# Side-chain changes in a minibinder against a Nitrosomonas communis AAA domain-containing protein

The target is an AAA domain-containing protein from Nitrosomonas communis.

Target sequence: MKRLILVVGRSGQGKSYLARFLSFGHSFAALSVDEVYLDFVRTHCPMLYFDALNLYISPHYHAILKNRDHSMTHLGRDFVHEWLRYLATKILGLISLHDNVVVEGCLLDHCANEFQSAMASFGQVFVVSVVKQRYFLNDHELSMESVATLGLGMQEGV

Starting binder sequence: SKIQIAIDVIQSLDSMSEKEQKEYLKKAIRIAMGLEPDDDDVEFDEDIDPTELLFKFIAVLGQ

Backbone model:
């Protein structure tokens, strides 16, 4: 049974800490969306790579983060479509190789539900929100251990 | 594997225009549903974008 945990929330809220906990303690394969984004820019738009290294001032990163009209960026609509396809390929590649995958990044905030719906047929997909080191599935707060056991208790609970 | 088919389809899109991507993905969705690639029984909104079509394809393919 494959499990995919999508970890969302603003920068600095503790997403990567949760992902490292799952990876180190529970054998999840982890994917940092910011690292995927840097690799995407390096390979598809290398002239922007130095801007991407400083994510806080990159206008293209912030345009994706805010889901704004692409007329506000030099890359336009095709850049966002290419980015989302690239990210989908990386996530699909990991779930093909691993039973437990965690993907974390604030760039997921506007597309996590779409990824969840699209990939639900390949396994169980959970969207976990992180706010100030607190973890939420929908409205319910979870410990890190509870996040690690999502989808494992089905046989015991029903 | 179905996951590899999804990856192969995504990689095919890189050489296509937006219009070509939309038509390719519409056909891929129909084929994944067991239909002919030009089957009129499955229609799509005229303003649907390639990312929406891709996510629909992935969802249908995995069923």
């Amino acid at each position: 049974m494959k499990r995919l945990i999508l970890v969302v929330g603003r920068s600095g809220q503790g997403k990567s800490y949760l992902a490292r906990f799952l990876s180190f303690g529970h054998s999840f394969a982890a994917l940092s969306v910011d690292e995927v984004y840097l690799d995407f820019v390096r390979t598809h738009c290398p002239m922007l790579y130095f801007d991407a290294l400083n994510l806080y001032i990159s206008p293209h990163y912030h345009a994706i983060l805010k889901n704004r009209d692409h007329s506000m960026t030099h890359l336009g609509r095709d850049f966002v479509h290419e980015w989302l396809r690239y990210l989908a390929t990386k996530i699909l590649g990991l779930i093909s190789l691993h039973d437990n995958v965690v993907v974390e990044g604030c760039l997921l905030d506007h597309c996590a539900n779409e990824f969840q719906s699209a990939m639900a047929s390949f396994g169980q997909v959970f969207v976990v929100s992180v706010v100030k080191q607190r973890y939420f599935l929908n409205d319910h707060e979870l410990s890190m251990e509870s996040v690690a056991t999502l989808g494992l208790g089905m046989q015991e609970g029903v | 594997s179905k996951i590899q088919i999804a990856i192969d389809v995504i990689q095919s899109l890189d050489s296509m225009s937006e219009k070509e991507q939309k038509e390719y993905l519409k056909k891929a969705i129909r084929i994944a549903m067991g239909l002919e690639p030009d089957d009129d029984d499955v229609e799509f909104d005229e303003d649907i974008d390639p990312t929406e079509l891709l996510f629909k394809f992935i969802a249908v393919l995995g069923q």

Every structure and binding outcome here comes from computation rather than experiment.

## Design 1

With lysine in place of Ile3 and isoleucine in place of Leu13, the predicted interface is likely worse than that of the starting binder, the current lead. Ile3, in the binder's first helix, packs against target Leu92, Ile95, Ser96 and Phe122, whereas lysine loses Leu92. Position 13 still meets target Arg85, but binder Gln21 loses its hydrogen bond to that residue. A charge may suit the largely nonpolar patch poorly, though either change could be responsible.

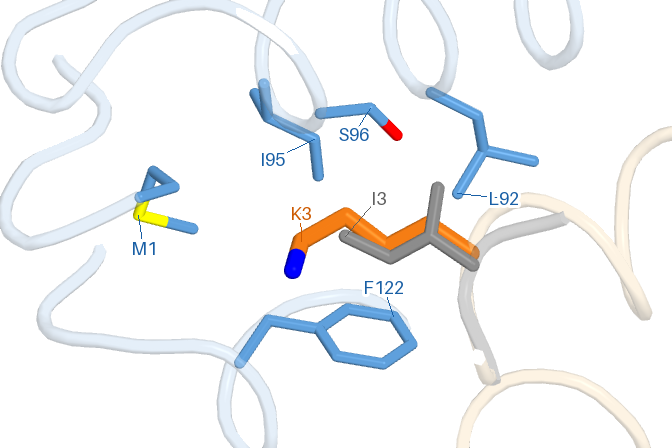
Lysine (orange) in place of Ile3 (gray), with target residues including Leu92, Ile95 and Phe122 in blue. Only one of the repeated predictions is pictured each time, with dashes for its possible hydrogen bonds; only those that persist from model to model count as bonds in the text.

## Design 2

The variant with tryptophan in place of Ile3 and serine in place of Ile58 loses much of its predicted affinity. It has no reliably modelled binding position. In the lead, both isoleucines touch target Phe122, and Ile58, in the third helix, also touches Ala118. Tryptophan may crowd this patch, or serine may leave it underfilled.

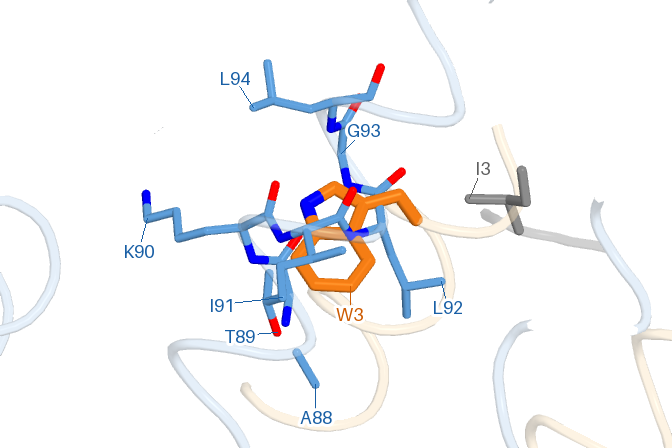
Tryptophan in place of Ile3, overlaid on the lead's pose near target Thr89, Leu92 and Gly93.

## Design 3

Given glutamine in place of Glu18 and arginine in place of Phe55, the binder is expected to bind far less tightly. The model cannot place it with confidence. In the lead, Glu18 pairs with target Arg77 while lying near the like-charged Asp78, and Phe55 rests on target Glu114, Phe115 and Ala118. Losing either the charge pair or the aromatic ring could matter.

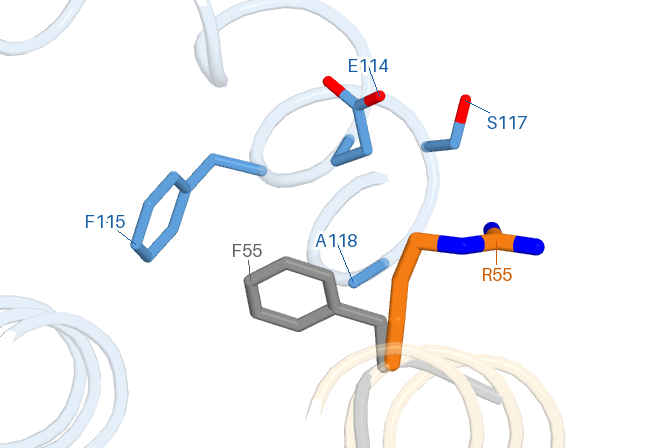
Arginine in place of Phe55, overlaid on the lead's pose beside target Glu114, Phe115 and Ala118.

## Design 4

With arginine in place of Lys2, predicted binding goes down. Both side chains are positive and only graze target Phe122, so the contacts do not explain the loss.

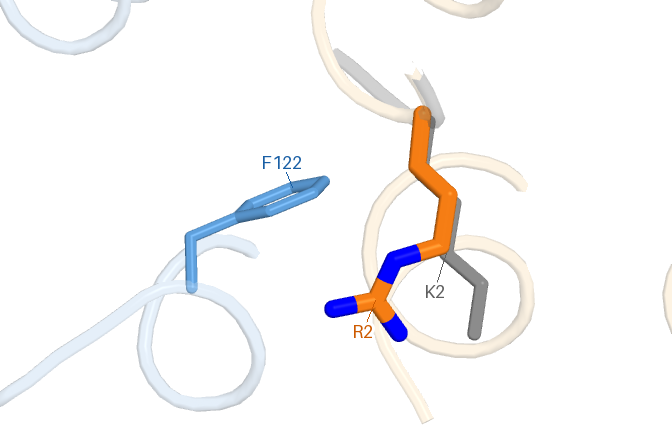
Arginine in place of Lys2, near target Phe122.

## Design 5

Phenylalanine in place of Leu13 and leucine in place of Thr51 together leave predicted binding about where it was. Position 13 stays against target Arg85. Leucine keeps the contact of Thr51 with target Leu84 and trades its hydrogen bond to His81 for packing, while binder Asp49 takes up a hydrogen bond to His81. Binder Asp14 and Gln21 lose their bonds to Arg85. Gains and losses may cancel, and the lead stands.

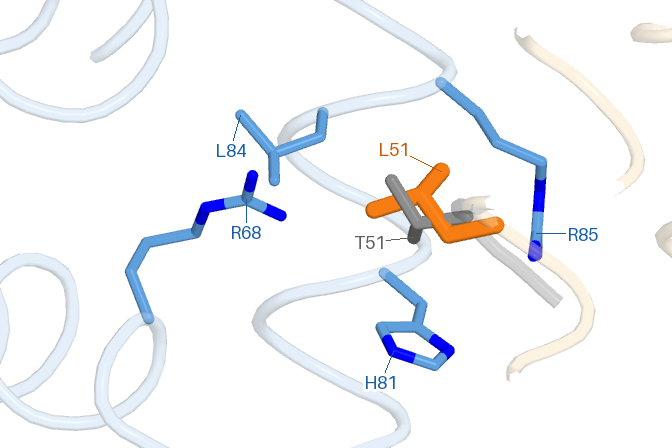
Leucine in place of Thr51, with target His81, Leu84 and Arg85.

## Design 6

With asparagine in place of Ala28, the predicted interface is likely better than that of the current lead. Neither side chain at this second-helix position makes a lasting target contact, so the effect is presumably indirect. Binder Gln21 gains a hydrogen bond to target His81, and Leu54 now packs on that histidine. The Glu18 salt bridge and the packing of Asp49 on His81 and Thr51 on Leu84 disappear. This design becomes the lead.

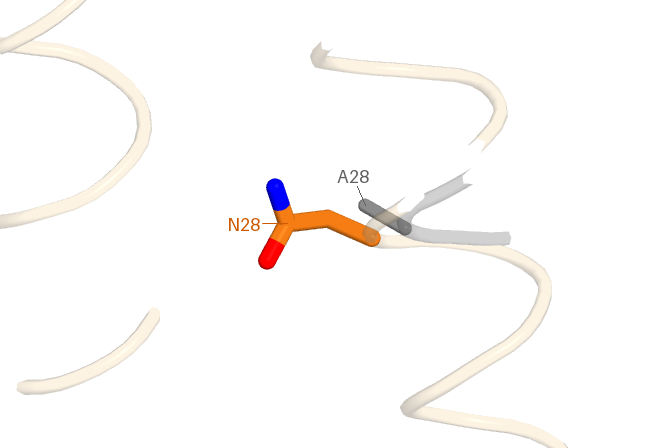
Asparagine in place of Ala28, with no target residue near enough to show.

## Design 7

The variant with tyrosine in place of Asp14 suffers a large drop in predicted affinity. Asp14, in the first helix, forms a salt bridge with target Arg85. Tyrosine only brushes target His44, Glu82, Arg85 and Tyr86, and binder Gln21 and Leu54 release His81. A neutral ring appears to be a poor substitute for the negative charge.

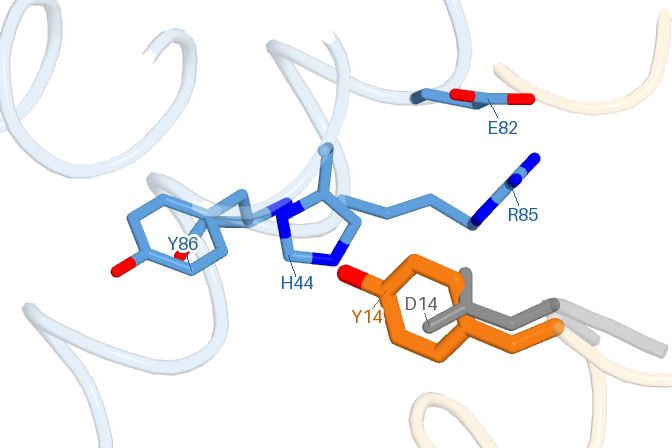
Tyrosine in place of Asp14, among target His44, Glu82, Arg85 and Tyr86.

## Design 8

With arginine in place of Asp14, the binder is expected to hold the target much less tightly. The salt bridge is gone, arginine finds no stable partner, and binder Gln21, Pro50 and Leu54 lose target His81. Repulsion from Arg85 may contribute, but the tyrosine result suggests that removing the acid is costly in itself.

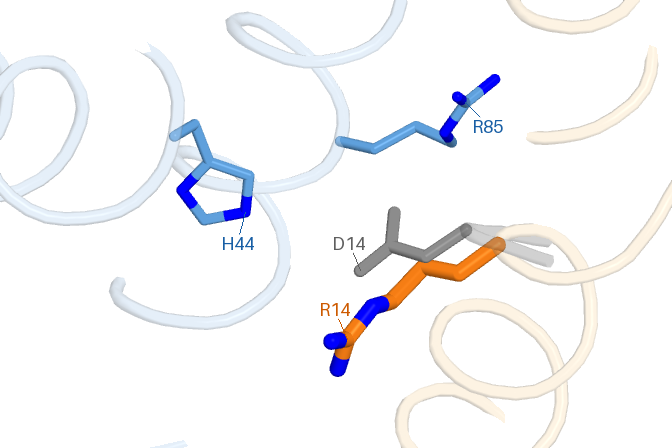
Arginine in place of Asp14, with target His44 and Arg85.

## Design 9

With arginine in place of Ile58, predicted binding falls sharply. No dependable arrangement of the complex emerges. Isoleucine lies against target Ala118 and Phe122, a nonpolar surface that probably cannot accommodate a long, charged side chain. The serine in design 2 also fits a need for hydrophobic packing here.

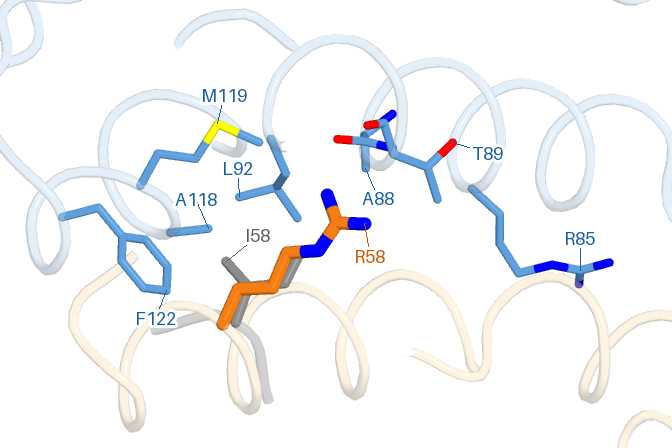
Arginine in place of Ile58, overlaid on the lead's pose near target Leu92, Ala118 and Phe122.

## Design 10

Tryptophan in place of Gln21, combined with isoleucine in place of Ala59, greatly impairs modelled binding. Gln21, in the second helix, hydrogen-bonds to target His81 and Arg85, whereas tryptophan merely packs on His81. Isoleucine keeps the alanine's contact with target Ala118 and adds Ser117. The lost hydrogen bonds are a plausible cause, but the two changes cannot be separated.

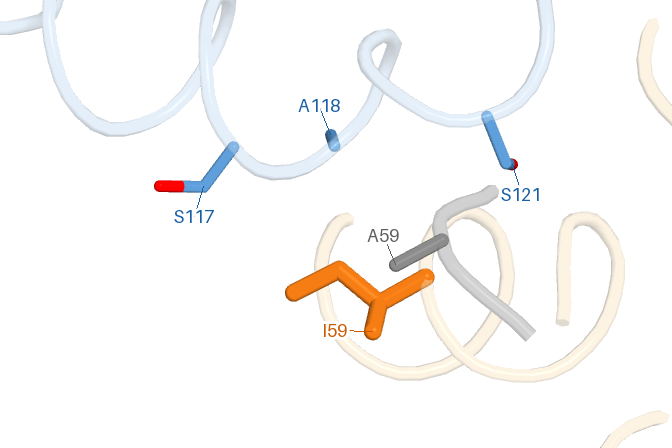
Isoleucine in place of Ala59, beside target Ser117, Ala118 and Ser121.

## Design 11

With glutamine in place of Leu54, the predicted interface is likely worse than the current lead's. Leu54, in the third helix, packs on both target His81 and Arg85. Glutamine retains only Arg85, and binder Gln21 also loses its bond to His81. A nonpolar side chain seems to fit better against the histidine ring and the arginine's carbon chain.

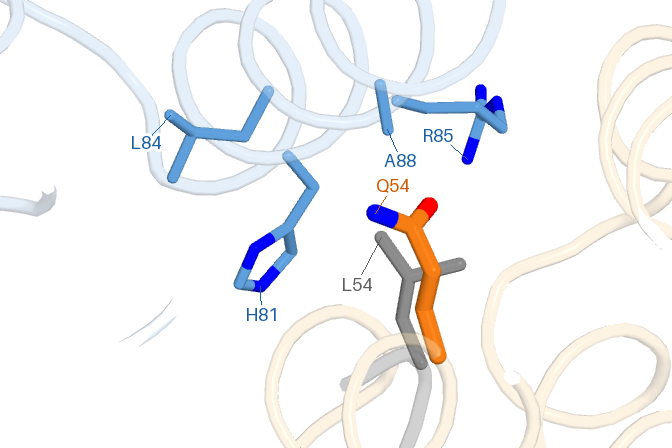
Glutamine in place of Leu54, with target His81, Leu84 and Arg85.

## Design 12

The variant with tryptophan in place of Leu13 loses substantial predicted affinity. Like leucine, tryptophan packs on target Arg85, but the Asp14 salt bridge and both Gln21 hydrogen bonds vanish. Its bulk may displace these binder neighbours. That is probably not the whole explanation, since design 5 also loses the bonds to Arg85 at little predicted cost.

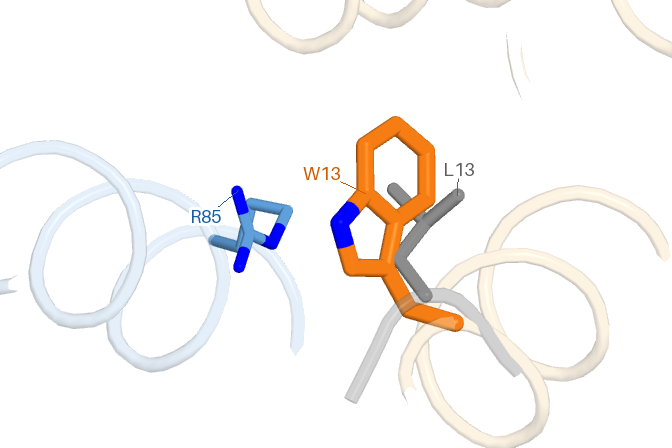
Tryptophan in place of Leu13, beside target Arg85.

## Design 13

With lysine in place of Phe55, the binder is predicted to bind far more weakly. Lysine forms a salt bridge with target Glu114 but gives up the ring's packing on Glu114, Phe115 and Ala118. Binder Gln21 loses both hydrogen bonds, and Pro50 leaves target His81. The new charge pair apparently cannot repay the lost nonpolar contact, consistent with the arginine in design 3.

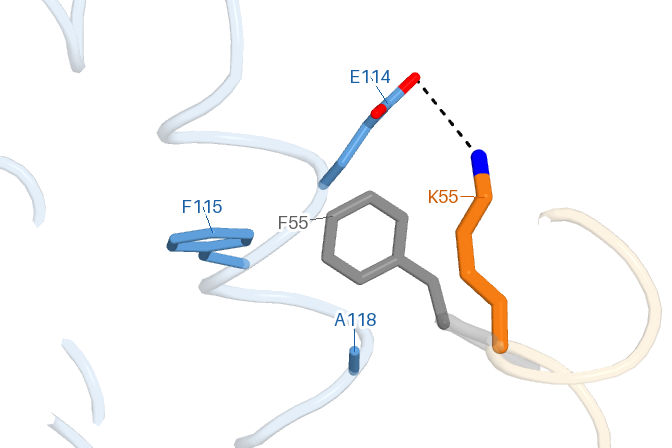
Lysine in place of Phe55, with target Glu114, Phe115 and Ala118.

## Design 14

With leucine in place of Phe55 and methionine in place of Gln63, computed binding drops steeply. Leucine reaches the same three target residues as phenylalanine, and the terminal position 63 only skims target Ser121 either way. Binder Gln21 and Leu54 lose target His81. The smaller leucine may fill its site less well, although a cost from methionine cannot be excluded.

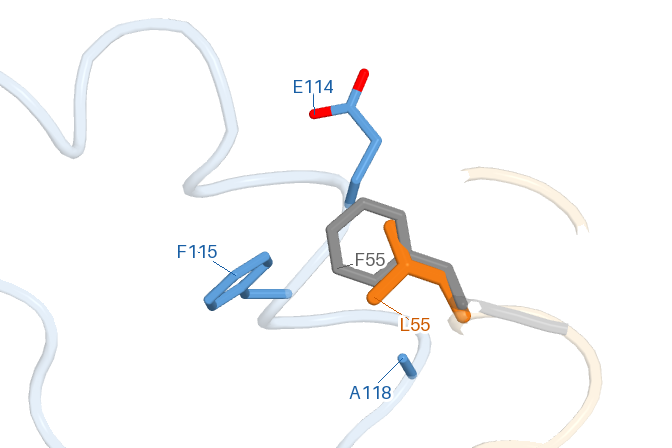
Leucine in place of Phe55, with target Glu114, Phe115 and Ala118.

## Design 15

Threonine in place of Gly62 severely weakens predicted binding. The binder's position on the target becomes uncertain. Gly62, at the end of the third helix, lightly touches target Ser121 and Phe122. A branched side chain may obstruct that approach or distort the helix end.

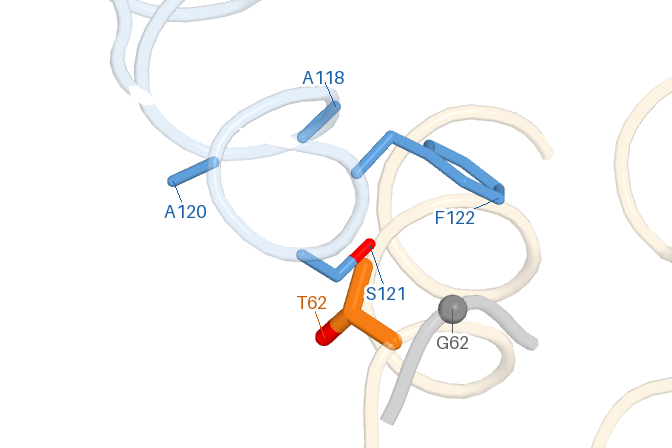
Threonine in place of Gly62, overlaid on the lead's pose near target Ala118, Ser121 and Phe122.

## Design 16

With serine in place of Thr51 and lysine in place of Ala59, the predicted interface is likely better than the current lead's. Serine preserves the hydroxyl and its hydrogen bond to target His81. Lysine keeps the contact with target Ala118 and adds a hydrogen bond to Ser117. That bond could explain the gain, but neither change is tested alone. Both are carried forward in the new lead.

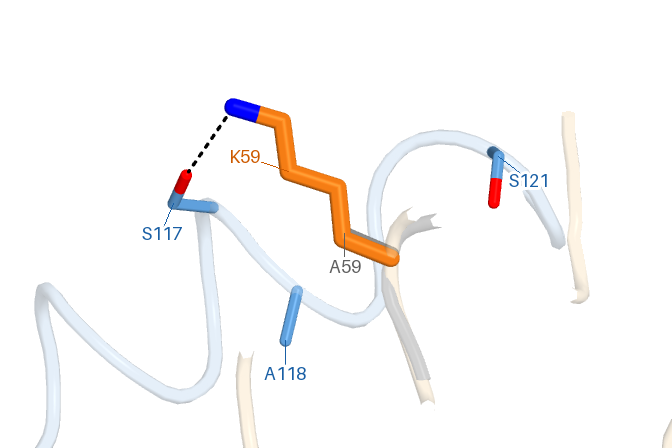
Lysine in place of Ala59, with target Ser117, Ala118 and Ser121.

## Design 17

The variant with glutamate in place of Lys19 roughly keeps its predicted affinity. This second-helix position has no persistent target contact before or after, which may be why it tolerates a charge reversal. Binder Ile58 regains a contact with target Phe122 without evident benefit, and the lead is unchanged.

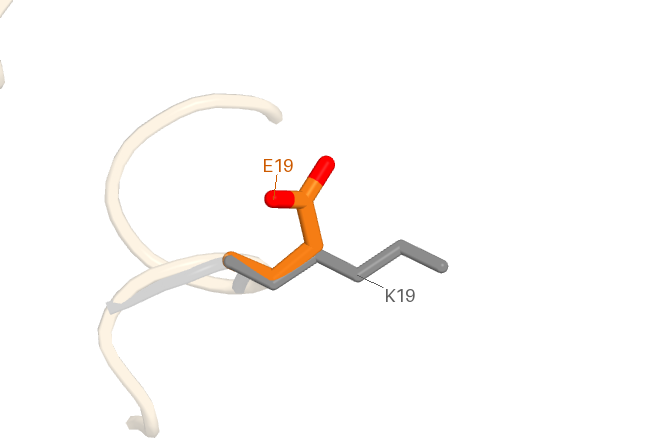
Glutamate in place of Lys19, with no target residue near enough to show.

## The final binder and what the predictions favor

The best binder is design 16, which carries Asn28, Ser51 and Lys59. Its interface is modelled with confidence, and its predicted binding is far better than that of the starting binder.

Final binder sequence: SKIQIAIDVIQSLDSMSEKEQKEYLKKNIRIAMGLEPDDDDVEFDEDIDPSELLFKFIKVLGQ

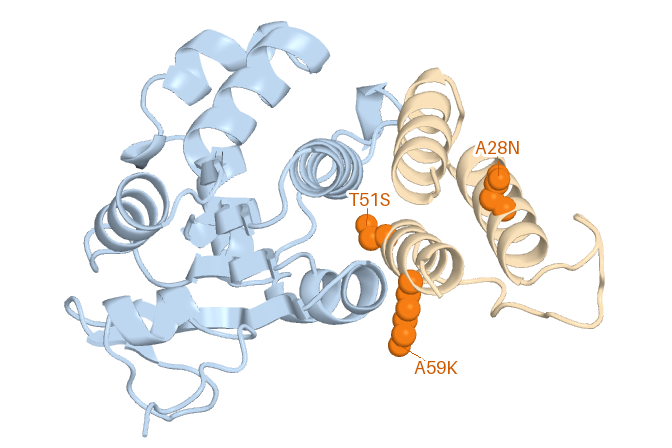
The final complex, with the target pale blue, the binder pale orange and the changed side chains as orange spheres.

Around target His81 and Arg85, the predictions favor polar partners supported by nonpolar packing. Binder Asp14 supplies a negative charge for Arg85 and also hydrogen-bonds to His44. Gln21 bonds to both His81 and Arg85, and Ser51 offers His81 a hydroxyl. Binder Ile10, Leu13, Pro50 and Leu54 pack around these two target residues.

On the surface formed by target Leu92, Ile95, Phe115, Ala118 and Phe122, they favor hydrophobic side chains: the binder's isoleucines at 3, 7 and 58 and its aromatic Phe55. At the edge, binder Lys59 reaches target Ser117, though its benefit is seen only together with Ser51. Asn28 helps without touching the target.

The predictions argue against losing the acid at binder position 14 and against placing a positive charge at 55 or 58, even when it finds a salt bridge. They also disfavor glutamine at 54, tryptophan at 13, threonine at 62 and, for unclear reasons, arginine at 2.